The starting design is a nanobody modelled against the ESX secretion-associated protein EspG from Aldersonia.

Target sequence: MNWTFTPDQFVYAWEVADADRMPYPLSVRPSARTEDERAEHLRELAPWRAGTVDAELQVALGLLARAPIRLTAFGTDGPARVRILGAASGPTATVVGQSAGEPGELSLWLGKRAELVAQFVTQLPERPTGREQRRAAPFDEVQREPSMLTSPTTATESKHIRRVLRQPKTGVGYLLAELQLESHAPPVERSLSWVDVTDDGRYLVRPGDRVELIPAAREVVITELQKLLAKAA

Starting design: QVQLQESGGGLVQPGGSLRLSCAASGTNYKMYFMGWYRQAPGKERELVASITLLDLKHYAESVEGRFTISRDNVKNTLYLQMNSLKPEDTAMYYCRDRETQSWGQGTQVTVSS

Predicted complex (target, then binder):
């Protein structure tokens, strides 16, 4: 199931989620500048909400507010911002993406948990796969010049990673998986970064003691996100 | 195991500034994905700012343009520069390592006339 919202429509529909704020990473502002405008917009939108917000849309909004499995994308694509939220509970998943613009329209999908990652990735801007091969090197070496005592293989890997990461970029962002495994504990979080290198393509960057640079087609982004969700489980 | 310790909170008048620090301790610790959170009385804890390995910074809309997150990888210290403070910024501020899920103890920021 799919819905499209103007920002005003989404703000008004969001009231049924009974949450104290708009879900991260969305940036949604009503267009009304005065109390009179707000009152008029609410009157105009009341029939729309009554006709549009059914049981399925209420499930989707509830997932965005409270689901234990969450995926977030936040970053840039040229001058535009990337803002995507995926959420899942049991067999059900939803994805919302906010289009470019000020503020952009929202596209919401509701469906099966198994489709979460694929539907999430469809909201990412399309970019070519990066041309450099997969590489990994220690974090300290990627951030600094290698020492004379560094192994030749490690020095080569970190040099290549630094070169790619220092190139001009058409976009950059992060992908975050969050899992609420215990109701009394904070969610477990795992992340990746993406980099869209000018005149090259997309890479994923995995954090850790060893930083990995992964040239990433759509299928690789899906696989790496699925791994984040599986490892956190 | 990483331990995070916030400092730099206090009482400040509206329009004032504070700089929060979060010192990390631990052998071979690295700040990959860090965040500042805040919790006002009666509200849920919220993300205020975050910084990634690639220095991509995110800010809550309520603080964008006023707050600046940064880190010093040599000192293993995360910072939050808070300018043009408002009464609604009053909260307990927490440092978090989002990779390891570790939290600091918090530092109180109070903005009042």
């Amino acid at each position: 199931m799919n819905w499209t919202f103007t920002p005003d429509q989404f703000v008004y529909a969001w009231e049924v989620a009974d949450a104290d704020r708009m879900p991260y990473p969305l940036s949604v502002r009503p267009s009304a500048r005065t109390e009179d405008e707000r009152a008029e917009h609410l009157r105009e939108l009341a029939p729309w909400r009554a006709g549009t917000v059914d049981a399925e849309l209420q499930v989707a909004l509830g997932l965005l507010a409270r689901a234990p499995i969450r995926l977030t994308a936040f970053g840039t694509d040229g001058p535009a911002r990337v803002r995507i939220l995926g959420a899942a509970s049991g067999p059900t998943a939803t994805v919302v993406g906010q289009s470019a613009g000020e503020p952009g329209e929202l596209s919401l999908w509701l469906g099966k948990r198994a489709e979460l990652v694929a539907q999430f990735v469809t909201q990412l801007p399309e970019r070519p796969t990066g041309r450099e091969q997969r590489r990994a090197a220690p974090f300290d070496e990627v951030q600094r010049e290698p020492s004379m005592l560094t192994s030749p293989t490690t020095a080569t890997e970190s040099k290549h990673i630094r070169r790619v990461l220092r190139q001009p970029k058409t976009g950059v962002g992060y992908l975050l998986a969050e899992l609420q495994l215990e109701s009394h504990a904070p969610p477990v979080e795992r992340s990746l970064s993406w980099v869209d290198v000018t005149d090259d393509g997309r890479y994923l960057v995995r954090p850790g003691d060893r930083v990995e640079l992964i040239p990433a087609a759509r299928e690789v982004v899906i696989t790496e996100l699925q791994k984040l969700l599986a490892k956190a489980a | 195991q990483v331990q995070l310790q916030e400092s730099g909170g206090g009482l400040v008048q509206p329009g004032g500034s504070l700089r929060l620090s979060c010192a990390a301790s631990g052998t071979n610790y690295k700040m990959y994905f860090m965040g500042w959170y805040r919790q006002a009385p009666g509200k849920e804890r919220e993300l205020v700012a975050s910084i990634t390995l690639l220095d991509l910074k995110h800010y809550a809309e309520s603080v964008e343009g006023r707050f600046t997150i940064s880190r010093d990888n040599v000192k293993n210290t995360l910072y939050l520069q808070m300018n043009s403070l408002k009464p609604e910024d009053t909260a307990m501020y927490y440092c978090r390592d989002r990779e390891t899920q570790s939290w600091g103890q918090g530092t109180q920021v109070t903005v009042s006339s």

Numbering runs sequentially along each chain, without an antibody scheme. The binder's CDR1 and CDR2 lie across the target's strands around Tyr174 and reach the helix carrying Phe139. CDR3 meets the target's Glu189 and Pro207, while the framework touches its Arg21 and Tyr24. All structures and binding effects here are computed, not measured in a laboratory. Each variant is compared with the reference, the best design so far.

The binder's Gln101, in CDR3, rests against the target's Val188 and Glu189 and hydrogen-bonds to the Glu189 backbone. Would Q101N hurt the binder's grip?

Prediction: No, binding should hold steady. The shorter Asn101 touches the target's Pro186 and bonds to the Pro187 backbone instead, apparently an even trade. The reference stays.

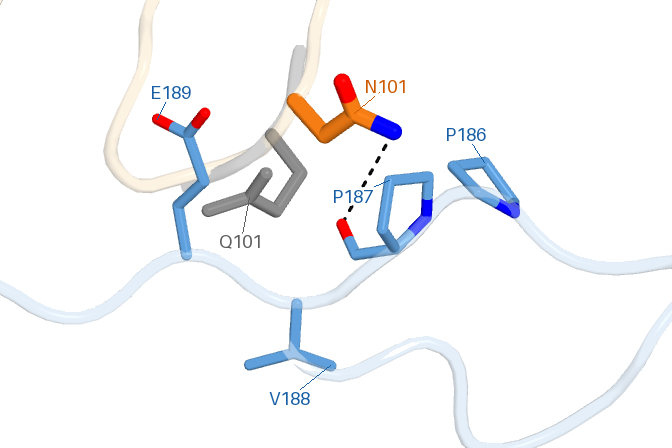
Q101N beside the target's Pro186 through Glu189, with the old side chain gray, the new one orange and target residues blue. These views use one predicted model apiece and draw its polar contacts as dashes; some don't hold up in repeat predictions, and the text doesn't count them.

In CDR1, the binder's Tyr32 contacts the target's Phe139, Pro207 and Gly208, with hydrogen bonds to the Gly208 and Asp209 backbone. Lys57, in CDR2, only grazes the target's Phe74. Is binding lost with Y32S and K57Y together?

Prediction: No, it is preserved. Ser32 keeps only Phe139, and Tyr57 finds no lasting partner. The tyrosine's other contacts may be dispensable, though paired edits can mask each other. Neither is kept.

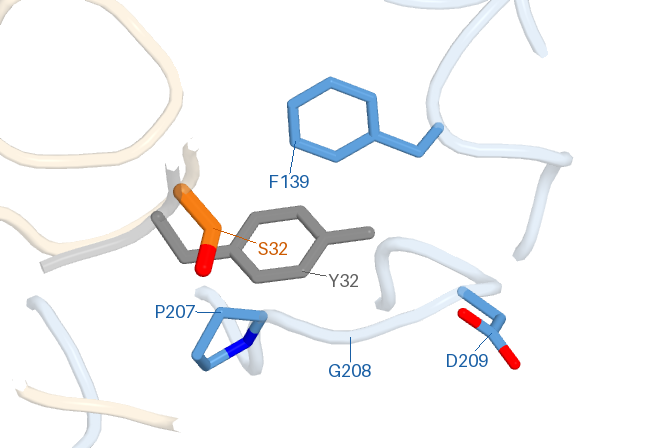
Y32S near the target's Phe139, Pro207, Gly208 and Asp209.

The binder's Glu99, in CDR3, lies against the target's Pro207. Is E99Y a gain, a loss or neutral for binding?

Prediction: Gain. Tyr99 also sits on Pro207, and an uncharged ring probably suits that nonpolar surface better than a carboxylate. Although the binder's Tyr32 loses its bond to the target's Gly208, this variant becomes the reference.

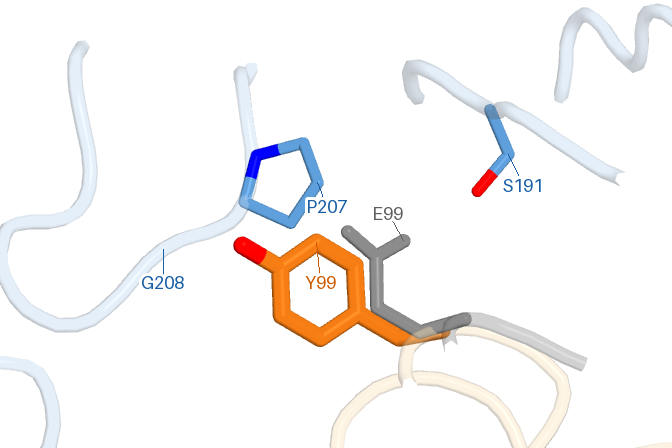
E99Y with the target's Ser191, Pro207 and Gly208.

Next door, the binder's Arg98 forms a salt bridge with the target's Glu189. Does the R98K variant bind more tightly than the reference?

Prediction: No, binding is much weaker, and the edit is dropped. Lys98 still pairs with Glu189, and the binder's Tyr32 even gains backbone bonds, so the contacts do not explain the loss. Arginine's broad, flat guanidinium group may offer a geometry that lysine cannot match.

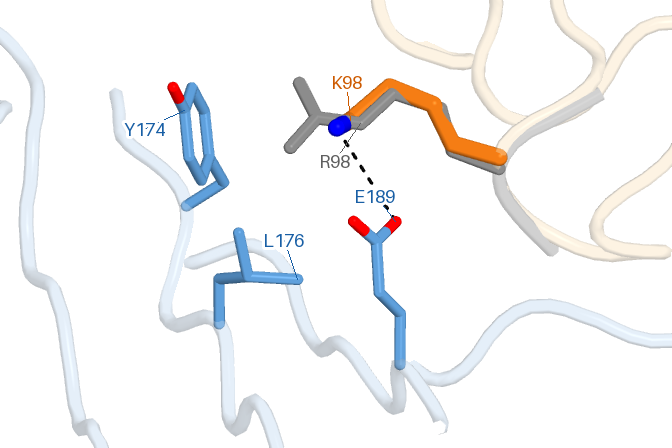
R98K among the target's Tyr174, Leu176 and Glu189.

The binder's Leu56, in CDR2, sits on the target's strand residues Phe74, Val172, Gly173 and Tyr174. Would L56V hurt the grip?

Prediction: No, it would improve it greatly. Val56 keeps the same partners, while the binder's Phe33 gains the target's Leu176, Leu54 gains Val172, and Tyr32 recovers its bond to Gly208. The smaller side chain plausibly lets the loops settle closer. This variant is the new reference.

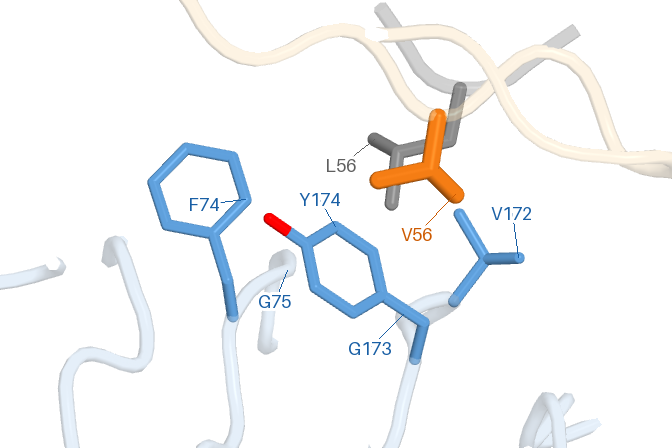
L56V against the target's Phe74, Val172, Gly173 and Tyr174.

Back in CDR3, the binder's Arg98 pairs with the target's Glu189, and Tyr99 covers Pro207. Is binding lost with R98S plus Y99W?

Prediction: Yes, it declines sharply. The variant has no reliable placement on the target and is discarded. Given the lysine result, removing arginine is the likelier cause, but tryptophan's share cannot be separated.

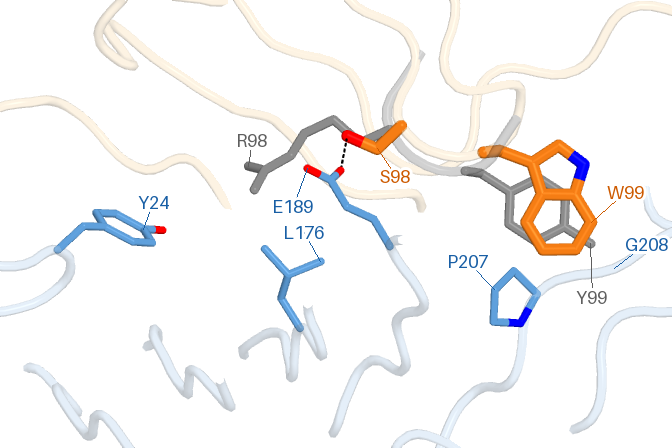
R98S and Y99W with the target's Leu176, Glu189 and Pro207.

The binder's Tyr32 touches the target's Phe139, Pro207 and Gly208, bonding to the Gly208 backbone. His58, in CDR2, leans on the target's Tyr24 and Phe74. Do Y32P and H58R amount to a gain, a loss or no change?

Prediction: Loss. Pro32 retains only Pro207, and Arg58 only Tyr24. Proline may distort CDR1, or arginine may fit the aromatic patch poorly. Neither edit can be blamed alone, and both are dropped.

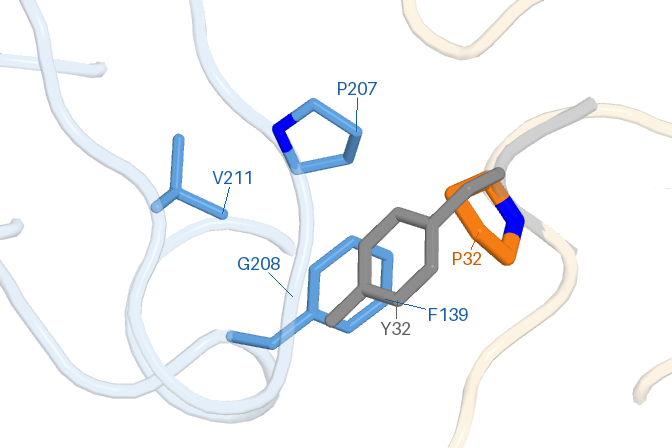
Y32P near the target's Phe139, Pro207 and Gly208.

In CDR3, the binder's Arg96 and Arg98 both form salt bridges with the target's Glu189. With R96Q and R98Y, does the variant bind more tightly?

Prediction: No, binding is far weaker, with no dependable bound arrangement, so the reference stands. Neutral side chains presumably leave Glu189 without a countercharge. Since position 98 is already sensitive, this says little about Arg96 alone.

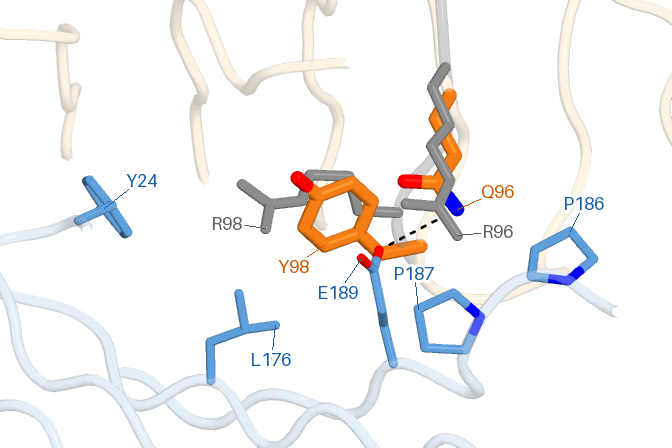
R96Q and R98Y near the target's Pro187, Glu189 and Leu176.

The binder's Leu54, in CDR2, nestles against the target's Leu165, Val172 and Ser193. Would L54V hurt the grip?

Prediction: Yes, it would weaken binding severely. Val54 keeps Leu165 and picks up Val205 but leaves Val172 and Ser193. The binder's Phe33 also loses the target's Leu176, and Val56 loses Phe74, despite new contacts elsewhere. This position seems to need leucine's reach, so the swap that helps at 56 is rejected here.

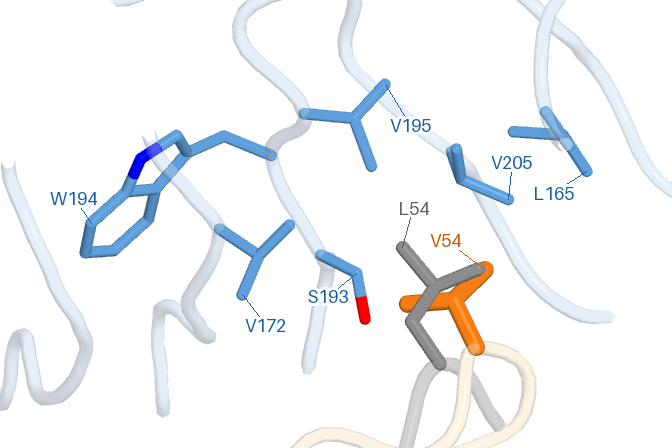
L54V among the target's Leu165, Val172, Ser193 and Val205.

The binder's Ser50, also in CDR2, just brushes the target's Tyr174. Is binding lost with S50A?

Prediction: Yes, it declines, and serine stays. Ala50 has no persistent target contact, and the binder's Phe33 slips off the target's Leu176. These small changes hardly explain the result; perhaps the hydroxyl helps support the loop.

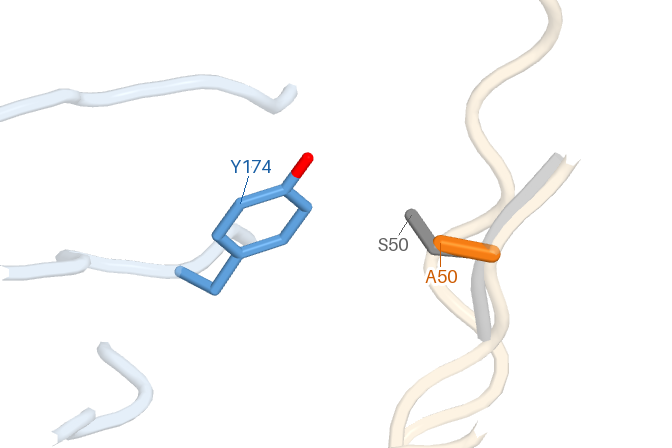
S50A beside the target's Tyr174.

The binder's Gln101 still contacts the target's Val188 and Glu189 and bonds to the Glu189 backbone. Does Q101G count as a gain, a loss or neutral?

Prediction: Neutral. Gly101 makes no stable contact with the target, which suggests that glutamine contributes little. The reference is unchanged.

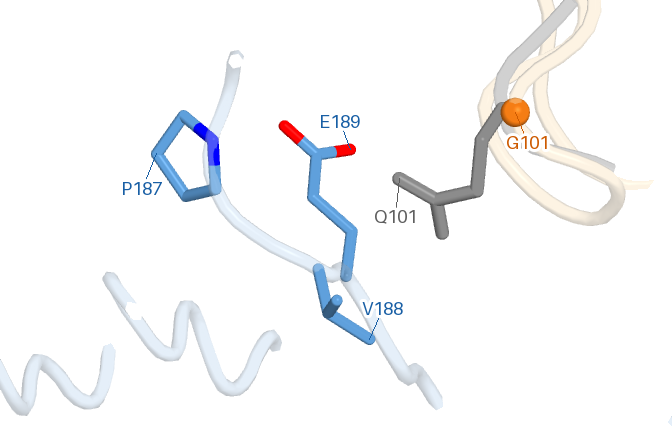
Q101G near the target's Pro187, Val188 and Glu189.

The binder's Phe33, in CDR1, lies on the target's Tyr174, Leu176 and Ser191. Does the F33R variant bind more tightly?

Prediction: No, binding is much weaker. No convincing complex emerges, and the edit is set aside. Even with the target's Glu189 nearby, a charged group is probably a poor substitute for a ring on this largely nonpolar patch.

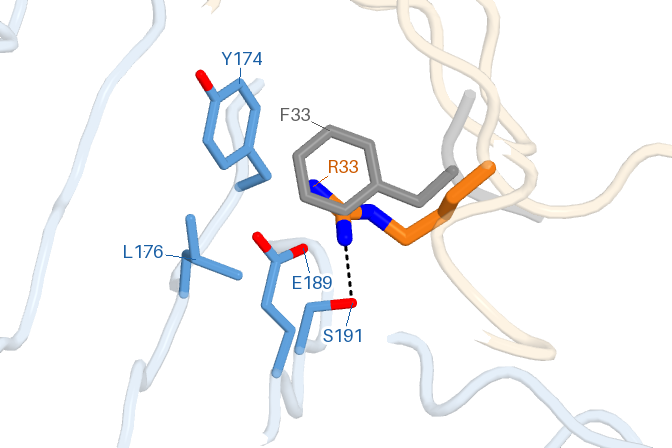
F33R with the target's Tyr174, Leu176, Glu189 and Ser191.

Consider again the binder's Gln101, set against the target's Val188 and Glu189 with its backbone hydrogen bond. Would Q101L hurt the grip?

Prediction: No, binding should stay about the same. Leu101 touches both residues without the bond, while the binder's Phe33 loses the target's Leu176 and Leu54 loses Leu165. With asparagine, glycine and leucine all tolerated, this position looks permissive. The reference keeps glutamine.

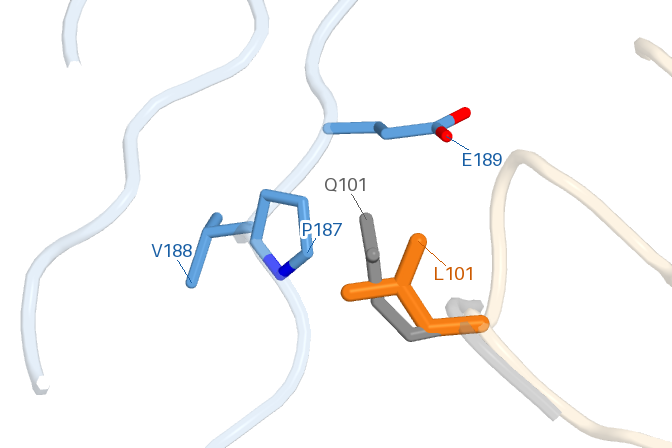
Q101L beside the target's Pro187, Val188 and Glu189.

The ring of the binder's Phe33 covers the target's Tyr174, Leu176 and Ser191. Is binding lost with F33K?

Prediction: Yes, it falls steeply, and again the binder has no trustworthy position on the target. Lysine, like arginine, likely pays for burying a charge while giving up the ring's flat packing surface. Phenylalanine stays.

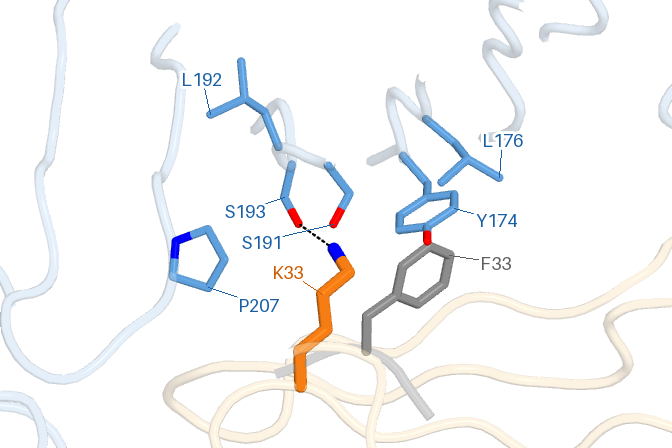
F33K near the target's Tyr174, Leu176 and Ser191.

The binder's Lys30, in CDR1, touches the target's Phe139, while Val56 sits on Phe74, Val172, Gly173 and Tyr174. Are K30R and V56L together a gain, a loss or neutral?

Prediction: Loss, and neither is kept. Arg30 holds Phe139 and adds a salt bridge to the target's Asp140, but approaches the like-charged Arg144. Leu56 keeps valine's partners, yet the binder's Phe33 loses the target's Leu176 and Leu54 loses Ser193. Undoing the earlier valine gain probably accounts for the decline, leaving arginine's own effect uncertain.

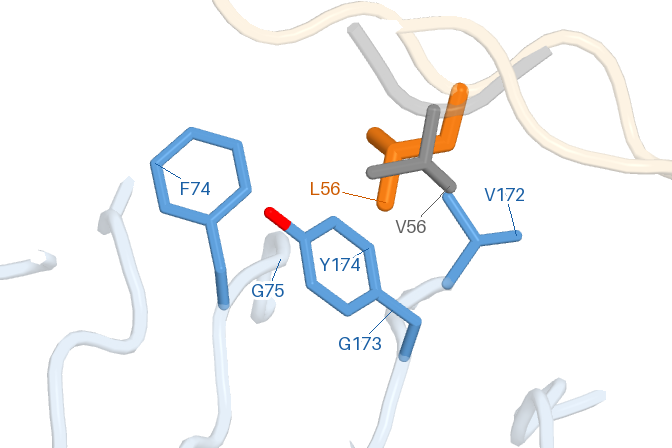
V56L against the target's Phe74, Val172, Gly173 and Tyr174.

The binder's Leu53, in CDR2, contacts the target's Phe139, and Tyr99 rests on Pro207. With L53F and Y99I, does the variant bind more tightly?

Prediction: Yes, it binds more tightly and becomes the reference. Phe53 spans the target's Phe139, Gln143, Leu165 and Val205, while Ile99 stays on Pro207. Contacts shift nearby, with the binder's Asn28 gaining the target's Asp140, Lys30 gaining Gln143 and Leu54 losing Leu165. The larger ring may fill the space between helices and strand, though neither edit is tested alone.

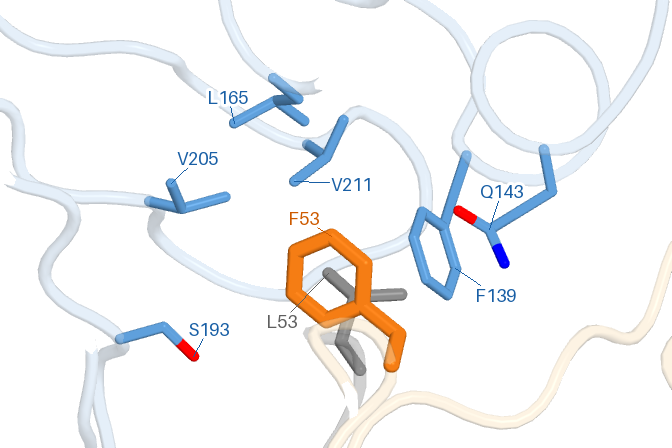
L53F among the target's Phe139, Gln143, Leu165 and Val205.

The binder's Arg98 remains paired with the target's Glu189. Would R98M hurt the grip?

Prediction: Yes, it would weaken binding drastically, leaving no credible docked structure, so the edit is dropped. Methionine is long but uncharged, and lysine's charge is not enough either, which points to a need for arginine's shape and charge together.

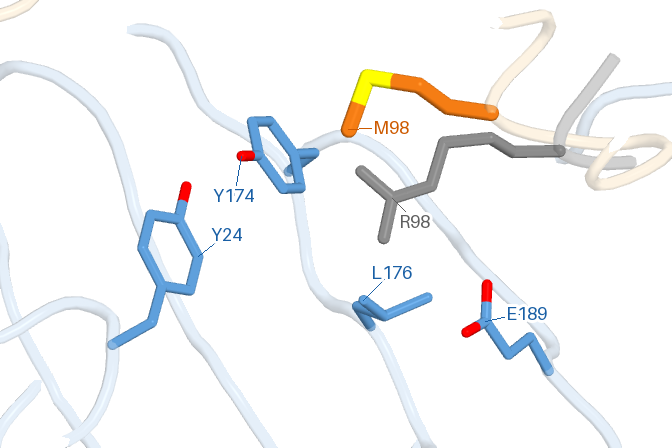
R98M near the target's Tyr174, Leu176 and Glu189.

The best design overall is the L53F and Y99I variant, which differs from the start by L53F, L56V and E99I. It is predicted to bind far better than the start, with a confidently modelled interface.

Final design: QVQLQESGGGLVQPGGSLRLSCAASGTNYKMYFMGWYRQAPGKERELVASITFLDVKHYAESVEGRFTISRDNVKNTLYLQMNSLKPEDTAMYYCRDRITQSWGQGTQVTVSS

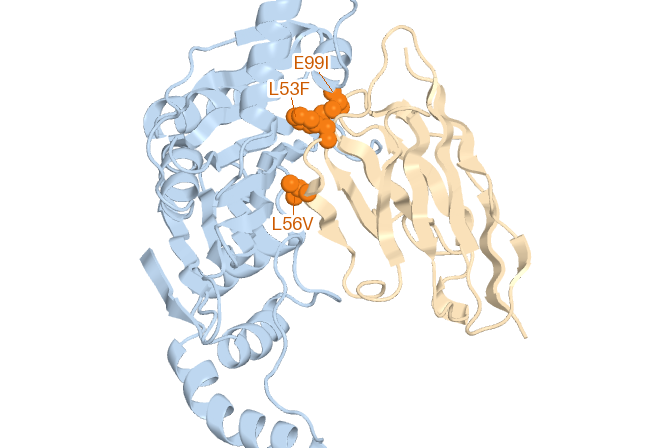
The whole final complex, with the target pale blue, the binder pale orange and side chains that differ from the start as orange spheres.

What, then, does this target want from a binder? The predictions favor arginine at binder position 98, facing the target's Glu189 alongside Arg96, and phenylalanine at 33, over the target's Tyr174 and Ser191. In CDR2 they favor closely sized hydrophobic side chains: compact valine at 56 on the target's Phe74 and Val172 through Tyr174, and the longer leucine at 54 on Val172. Serine is preferred to alanine at 50.

At binder position 99, tyrosine suits the target's Pro207 better than glutamate, and isoleucine is favored in combination with Phe53, which reaches the target's Phe139 and Leu165. Position 101 is forgiving. The predictions argue against replacing the binder's Arg98, even with lysine, putting a positive charge at 33, shortening Leu54, enlarging Val56, or combining proline at 32 with arginine at 58.